The target is the C-type lectin domain of the sperm receptor for egg jelly from Strongylocentrotus purpuratus.

Target sequence: AFGYCYLWERVDYNWTQARESCIDQGRGAELASIHSAEENAFVYAQIRRYAWIGLSDQVTEGVFDYADGTPVDYLSFPDKNKQSETRDCVYVKHLRVDNWSLLDCRANKTSICK

Starting binder sequence: SEEERRRERNRYVLLFQKEIGGRPEFISAYFDEDNNFLDAIAGRKKLSLKELAAYVLEFAREEYELTGSPMLKKMIEKLEKVVN

Structure prediction before any mutation:
């Protein structure tokens, strides 16, 4: 499909709660995956608070994958972004460049569903 | 502005692309916690709020057919009151 239907929910959840909230939205709904700079720009321009996306390395440390199973073919991390055993989940900042960051999955952020 | 203040009451924002006049337009639609339509913004084309609401309704109906989302169903019911 287009991959351009997103729901941003203005409620703070930990990553797992955010994922469950997205799944509850309907058939096939999940935390968002982002596959291009254009898609990334579309998403961050519309949110007004930092938001979880579906990217994490919770299954295999150091190996990031999306909850929706789509390939990881685009990244927007700062140059010095480093992986950590405690910062396994990815959120999107309301910023134009290098706007993804790692954070402990138990932290609370809003969420973007796709 | 009053428009910005209205959007600040949002609980949900739908972001989608809709072809309008043969061109893709990016639309953000803002809803409160009861799924009432608050506002919508198109990225490149100036459209009236009623025109935007009609496109949002059309999109929501199409997406509901695909997903069965209970939230979309509620949004559709509320949007029909705005458009009609």
């Amino acid at each position: 499909a287009f991959g351009y239907c997103y729901l941003w929910e203005r409620v703070d959840y930990n990553w797992t709660q955010a994922r469950e909230s997205c799944i509850d939205q309907g058939r096939g709904a999940e935390l968002a995956s982002i596959h291009s700079a254009e898609e990334n720009a579309f998403v961050y321009a519309q949110i007004r608070r930092y938001a979880w996306i579906g990217l994490s390395d919770q299954v295999t440390e150091g190996v990031f994958d999306y909850a929706d199973g789509t390939p990881v073919d685009y990244l927007s991390f700062p140059d010095k972004n480093k992986q950590s055993e405690t910062r396994d989940c990815v959120y999107v900042k309301h910023l134009r460049v290098d706007n993804w960051s790692l954070l402990d999955c138990r932290a609370n952020k809003t969420s973007i569903c796709k | 502005s009053e428009e910005e203040r209205r959007r600040e009451r949002n609980r949900y924002v739908l972001l989608f692309q809709k072809e309008i006049g043969g061109r893709p337009e990016f639309i953000s639609a803002y809803f409160d916690e009861d799924n009432n339509f608050l506002d919508a913004i198109a990225g490149r084309k100036k459209l009236s709020l009623k025109e935007l609401a009609a496109y949002v309704l059309e999109f929501a109906r199409e997406e509901y057919e695909l997903t069965g989302s209970p939230m979309l169903k509620k949004m559709i019911e509320k949007l029909e009151k705005v458009v009609n």

All structures and changes in binding described here are computed predictions, not measurements.

## Design 1: L15Q and F16N

Q: What happens when L15Q and F16N put polar side chains on the binder's first strand?

A: The design scores below the starting binder, our initial baseline. L15 makes a backbone hydrogen bond with target Y6 and rests against Y6, F42 and Q46, while F16 only grazes target Y4 and F42. The variant has no reliable predicted placement, possibly because amides cover this aromatic patch poorly.

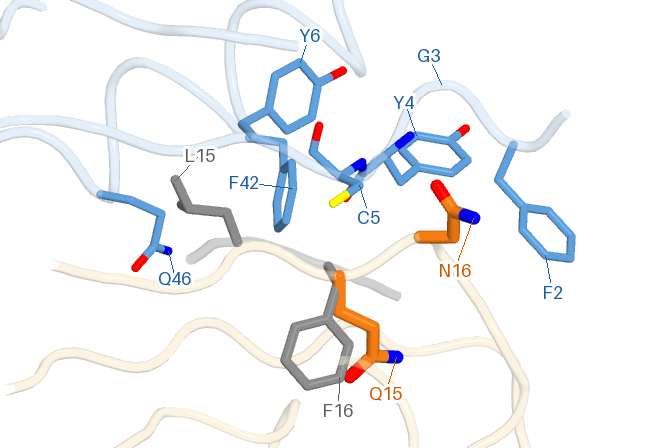
L15Q and F16N overlaid on the baseline pose near target Y4, Y6, F42 and Q46, with old side chains gray, new ones orange and target residues blue. Only one of the repeated predictions is pictured each time, with dashes for its possible hydrogen bonds; the description keeps to bonds found in a majority of the models.

## Design 2: L14F and F16Y

Q: How do the aromatic swaps L14F and F16Y fare on that strand?

A: The predicted effect is negative. Binder L14 originally sits against target L7, and the variant yields no trustworthy complex. A rigid ring may fit that spot badly, though the added hydroxyl at 16 could also matter.

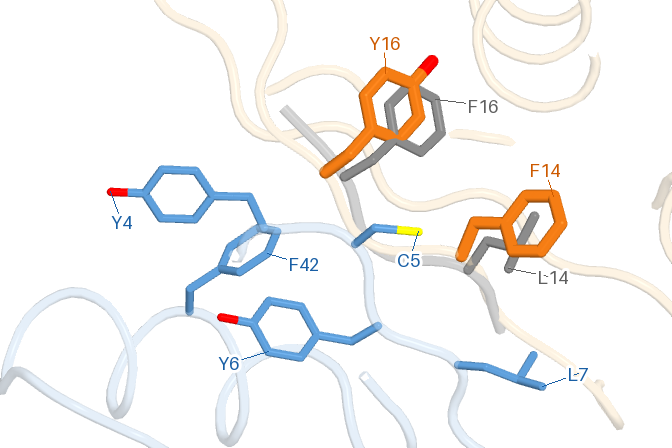
L14F and F16Y overlaid on the baseline pose near target Y4, L7 and F42.

## Design 3: L14W and S28H

Q: What about enlarging a residue on each strand, with L14W and S28H?

A: This pair is expected to reduce affinity. It replaces the leucine beside target L7 and the second-strand serine that hydrogen-bonds to target Q46. Either ring might crowd its neighbors, but the binding arrangement is too uncertain to tell.

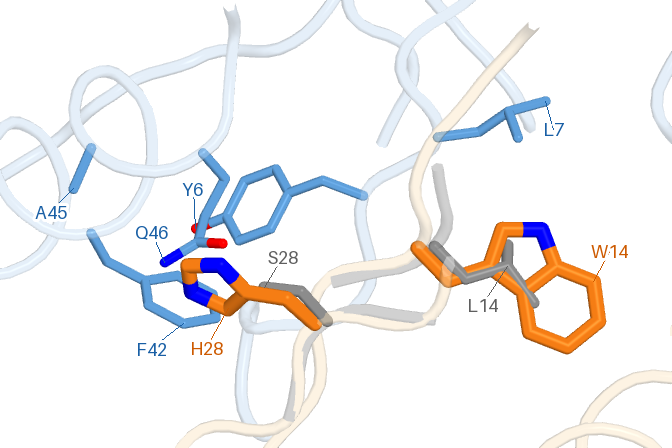
L14W and S28H overlaid on the baseline pose near target L7, F42 and Q46.

## Design 4: L14M

Q: What does the conservative swap L14M do alone?

A: It scores below the baseline, with no dependable pose. Methionine is hydrophobic too, but unbranched and more flexible, which suggests that leucine's shape matters next to target L7.

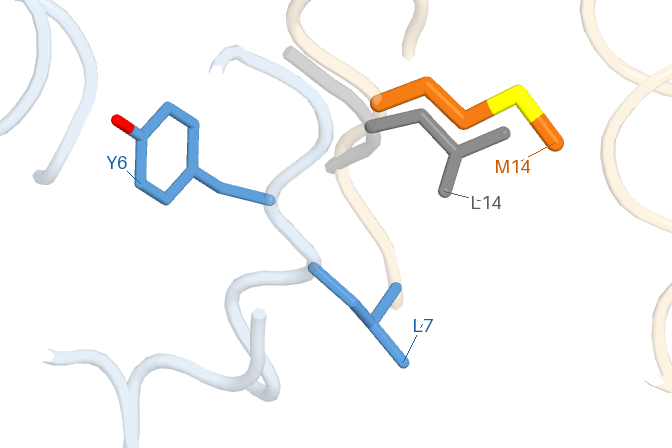
L14M overlaid on the baseline pose beside target Y6 and L7.

## Design 5: E8W and L66D

Q: How do E8W in the binder's first helix and L66D in its second play out?

A: Predicted binding weakens. In the baseline, E8 has a backbone hydrogen bond to target R10, as L66 does to target R27. Such bonds need not depend on the binder's side chain, and without a credible new pose the cause stays open.

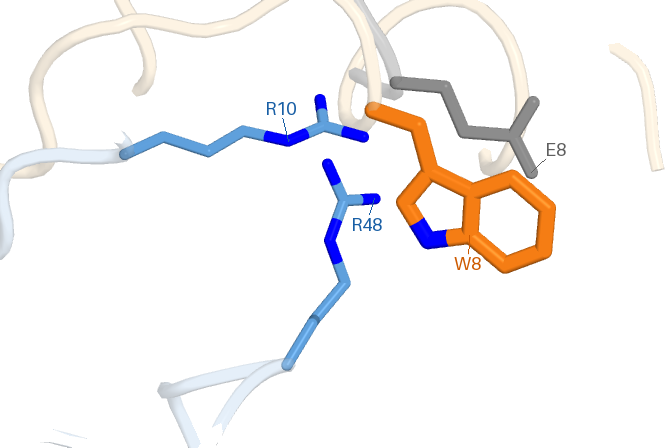
E8W overlaid on the baseline pose near target R10 and R48.

## Design 6: E8Y and F26Y

Q: What if E8Y and F26Y bring in tyrosines?

A: The predicted effect is negative. Besides changing the residue by target R10, this adds a hydroxyl to the second-strand ring that leans on target F42. The modelled complex is unreliable, and neither swap can be singled out.

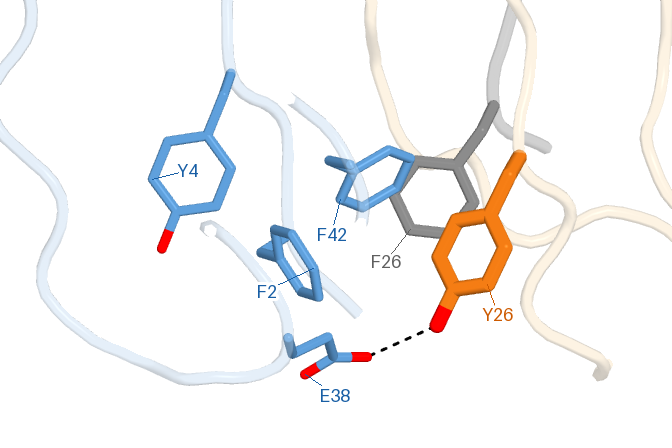
F26Y with target F2, Y4, E38 and F42.

## Design 7: L15T and Q17V

Q: Do L15T and Q17V, both beta-branched, suit the first strand?

A: They score below the baseline and give no convincing pose. Such residues generally favor strands, but threonine may be too short to replace leucine against target Y6, F42 and Q46. Binder Q17 had only a glancing contact with target F2 and Y4.

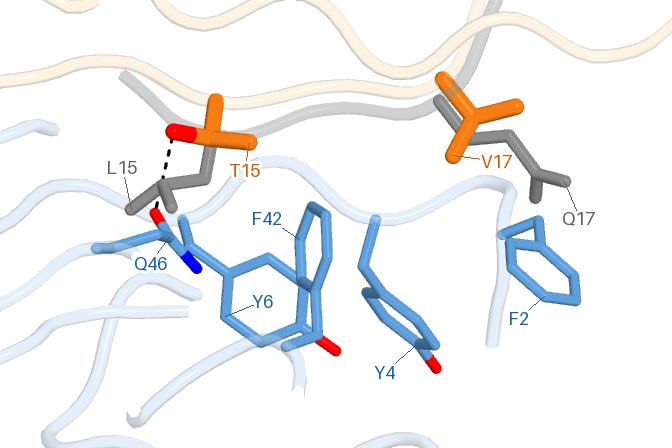
L15T and Q17V with target F2, Y4, Y6, F42 and Q46.

## Design 8: L15A and Y30R

Q: What comes of pairing L15A with Y30R on the second strand?

A: Affinity is expected to fall, and the binder's placement becomes uncertain. Alanine removes most of the side chain that meets target Y6, F42 and Q46, whereas binder Y30 merely brushes Q46. Lost packing is plausible, though the new charge could contribute.

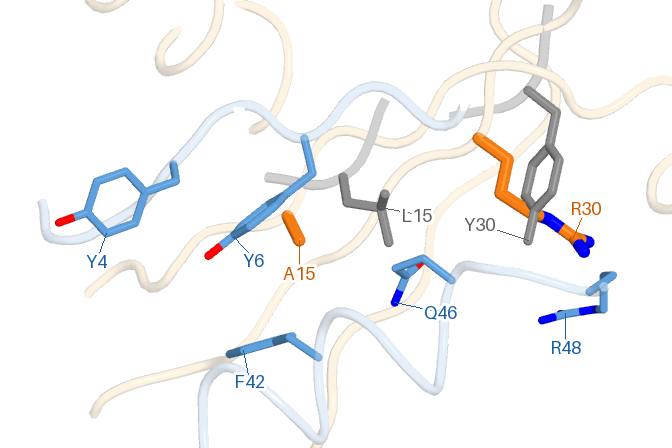
L15A and Y30R with target Y6, F42, Q46 and R48.

## Design 9: S28Y and S69N

Q: Can larger residues replace the serines, as in S28Y and S69N?

A: This combination scores below the baseline. S28 hydrogen-bonds to target Q46, and S69, in a loop, to the backbone of target Q25. Longer side chains may disrupt these close polar contacts, but there is no reliable pose to check.

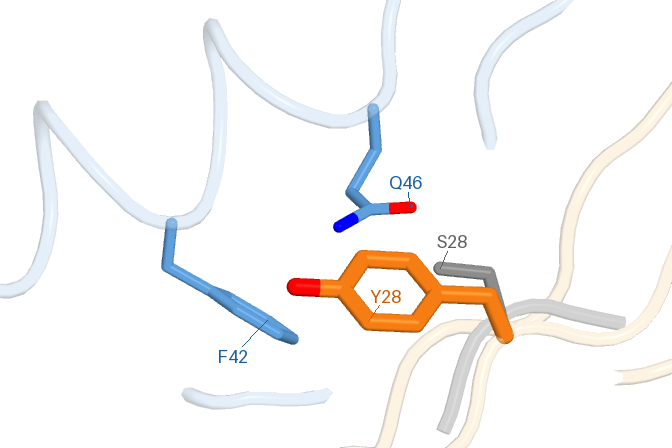
S28Y overlaid on the baseline pose near target F42 and Q46.

## Design 10: L15M and L66K

Q: How do the long, flexible side chains of L15M and L66K fare?

A: The predicted effect is positive, and both swaps enter the baseline. M15 keeps the backbone bond to target Y6 and the packing against Y6, F42 and Q46. K66 keeps the backbone bond to target R27. Methionine may settle more comfortably into the aromatic patch, but the unchanged contacts don't reveal which swap helps.

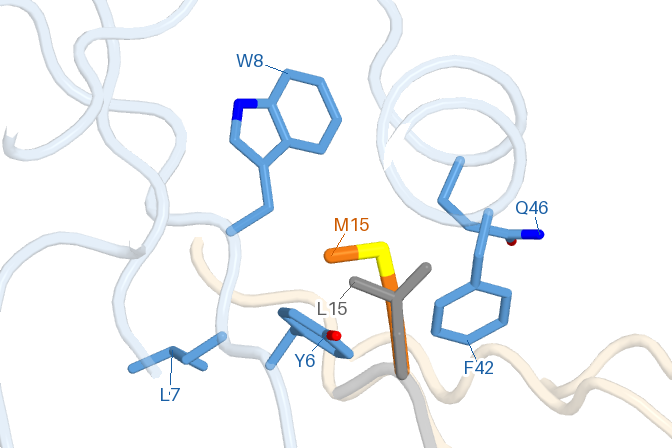
L15M with target Y6, W8, F42 and Q46.

## Design 11: M71H

Q: What does M71H do in the binder's third helix?

A: It scores about level with the baseline and is not kept. Methionine touches target L7, while histidine lies against target Q25 and hydrogen-bonds to it. Binder M15 gains contact with target I112, but binder Y12 and L14 lose theirs with L7, so gains and losses may cancel.

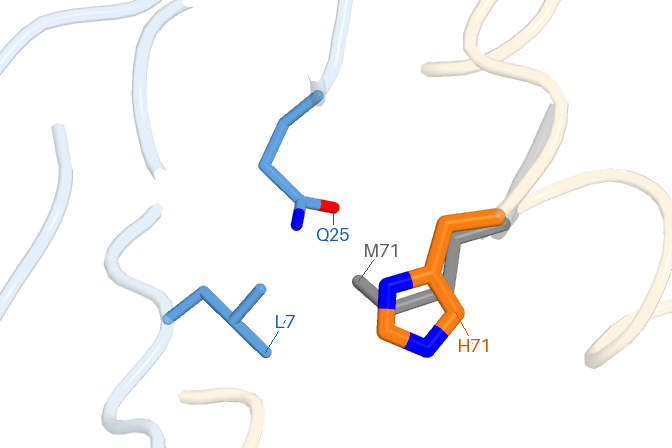
M71H with target L7 and Q25.

## Design 12: Y12F and F26N

Q: What if Y12F removes a hydroxyl while F26N removes a ring?

A: The predicted effect is roughly neutral, so the baseline stands. On the first strand, F12 keeps tyrosine's contact with target E9 but loses L7. N26 stays against target F42 but gives up F2, which F26 reaches in this baseline. Binder N10 also picks up target R10.

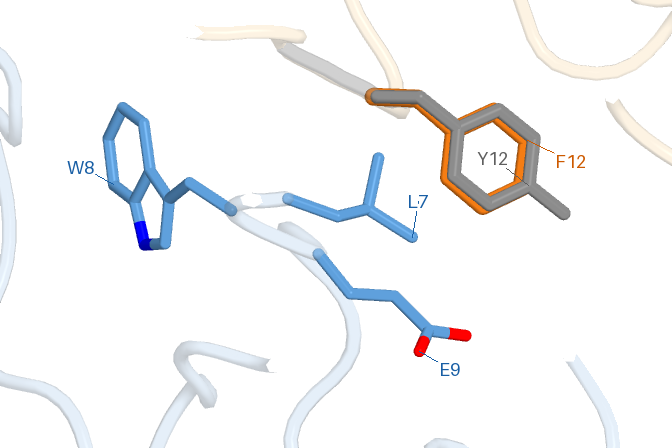
Y12F with target L7, W8 and E9.

## Design 13: E65K

Q: Does reversing a second-helix charge with E65K matter?

A: Expected affinity hardly moves, and the swap is left out. Glutamate and lysine both only skim target R27, consistent with a position on the interface's fringe.

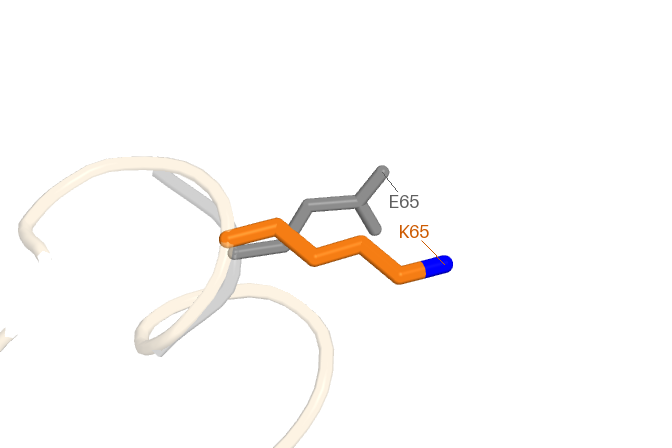
E65K, with no target residue close enough to draw.

## Design 14: F26N

Q: What does F26N do on its own?

A: It scores above the baseline and is carried forward. Asparagine again holds on to target F42 and loses F2, so the contacts don't explain the gain. Comparison with design 12 suggests that Y12F offsets the benefit there, perhaps by giving up target L7.

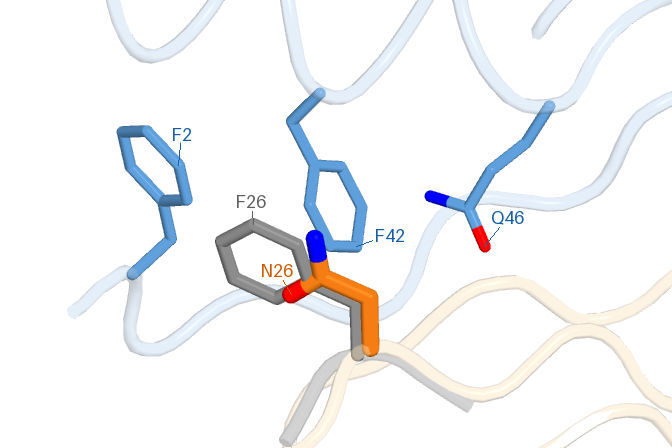
F26N with target F2, F42 and Q46.

## Design 15: E8L

Q: How does the first helix take the hydrophobic swap E8L?

A: It is expected to reduce affinity. E8's backbone hydrogen bond to target R10 disappears, and leucine finds no lasting contact. Glutamate's negative charge may help hold this helix near the arginine, which would also fit the designs containing E8W and E8Y.

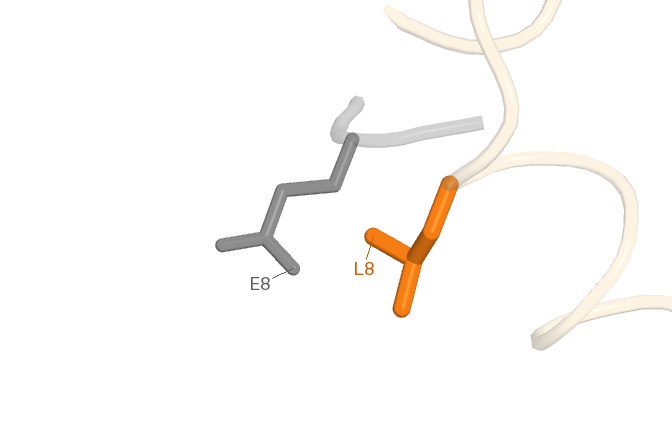
E8L, with the old binder overlaid on the new pose and no target residue close enough to draw.

## Design 16: F59K

Q: What happens when F59K trades a second-helix ring for a charge?

A: The swap is expected to enhance affinity and joins the baseline. Lysine preserves phenylalanine's packing against target C5 and adds a hydrogen bond to the backbone of target G3. A hydrocarbon stem with an amine tip probably suits this loop. Meanwhile, binder Q17 shifts its hydrogen bond from the backbone of target A1 to that of F2, and meets target F42.

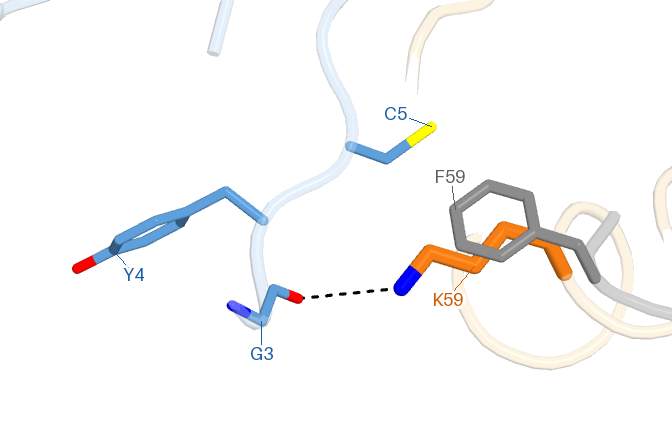
F59K with target G3, Y4 and C5.

## Design 17: N26D and T67I

Q: How does N26D fare alongside T67I in the second helix?

A: The pair scores above the baseline, and both are kept. D26 still rests on target F42. I67 retains threonine's contact with target G26 and backbone bond with R27, and now packs against R27 too, plausibly along its nonpolar stem. Elsewhere, binder R11 gains a salt bridge with target E9 and binder L14 reaches target C5, while binder Q17 leaves F42.

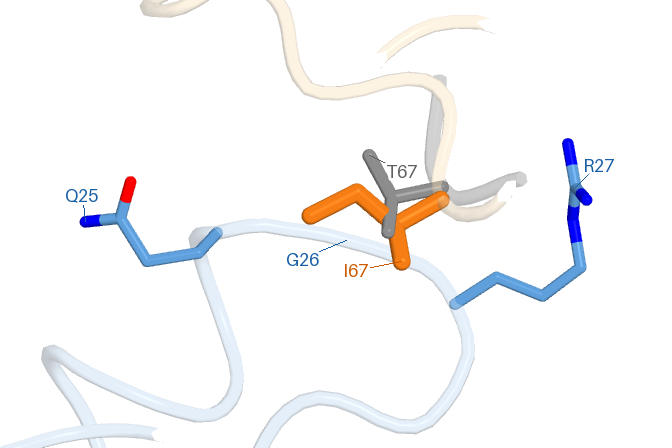
T67I with target Q25, G26 and R27.

## Design 18: N10A and I67T

Q: What if N10A trims a loop residue while I67T restores threonine?

A: The predicted effect is strongly negative, with no credible pose. The swaps alter N10, which lies against target R10, and I67, which covers target G26 and R27. Threonine is tolerated in earlier baselines, so N10A or the combination may account for the size of the drop.

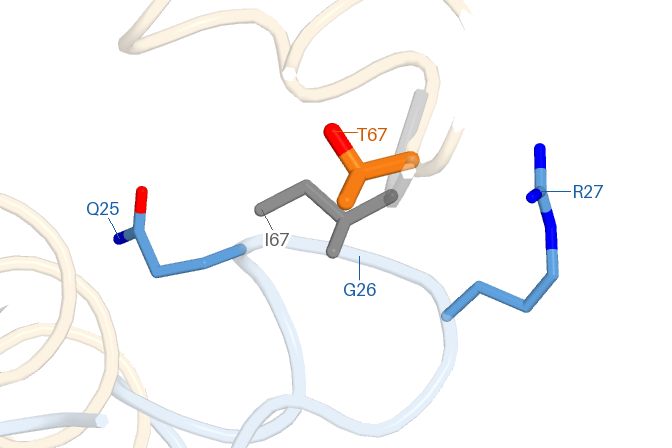
I67T overlaid on the baseline pose near target Q25, G26 and R27.

## Design 19: D26N

Q: What does D26N do with I67 left in place?

A: It scores below the baseline, so aspartate stays. Both residues touch target F42, and the variant even adds contacts: binder N10 hydrogen-bonds to target R10, while binder M15 and I67 meet target W8 and Q25, respectively. The comparison points to a preference for negative charge at 26 that the contacts don't explain.

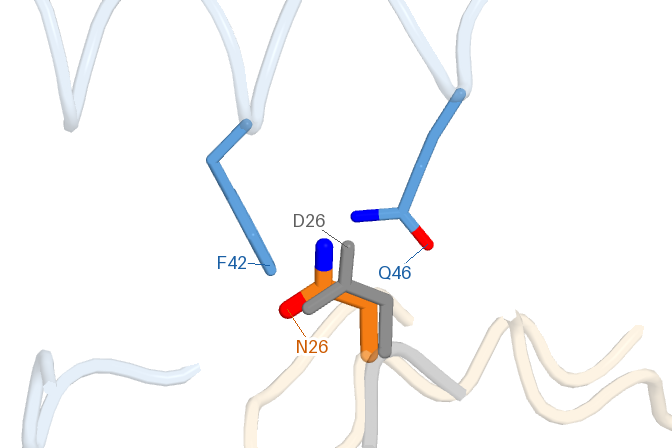
D26N with target F42 and Q46.

## What this target wants

The best overall is design 17, which scores far above the start and has a confidently predicted interface. It carries L15M, F26D, F59K, L66K and T67I.

Final binder sequence: SEEERRRERNRYVLMFQKEIGGRPEDISAYFDEDNNFLDAIAGRKKLSLKELAAYVLEKAREEYEKIGSPMLKKMIEKLEKVVN

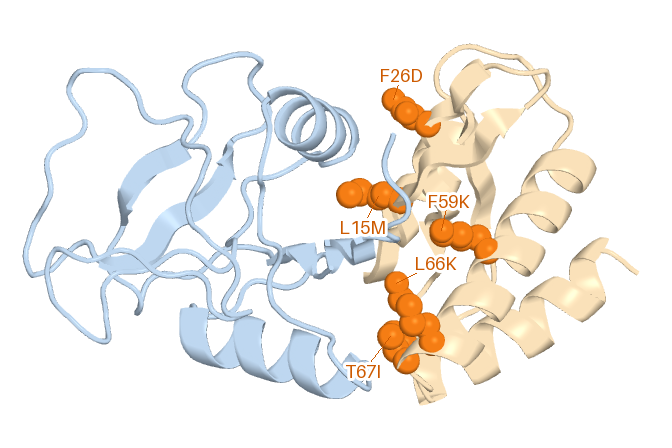
The final complex, with the target pale blue, the binder pale orange and side chains that differ from the start as orange spheres.

The predictions favor a binder strand whose residues 11, 13 and 15 pair with the backbone of target R10, W8 and Y6. Along it, arginine at 11 complements target E9, tyrosine at 12 and leucine at 14 cover target L7, and a long hydrophobic residue such as methionine at 15 fills the patch around target Y6 and F42. On the second strand, they favor aspartate at 26 and retain a small hydrogen-bonding serine at 28, facing target Q46.

Around the strands, the preferred binder has glutamate at 8 and asparagine at 10 by target R10, and lysine at 59 by target G3 and C5. Its K66, I67 and S69 engage the target's Q25 to R27 stretch through hydrogen bonds and packing.

The predictions argue against replacing binder L14 or putting leucine at 8. Short or polar residues at 15, rings at 28, and especially N10A with I67T also look unfavorable, though that evidence comes only from paired swaps.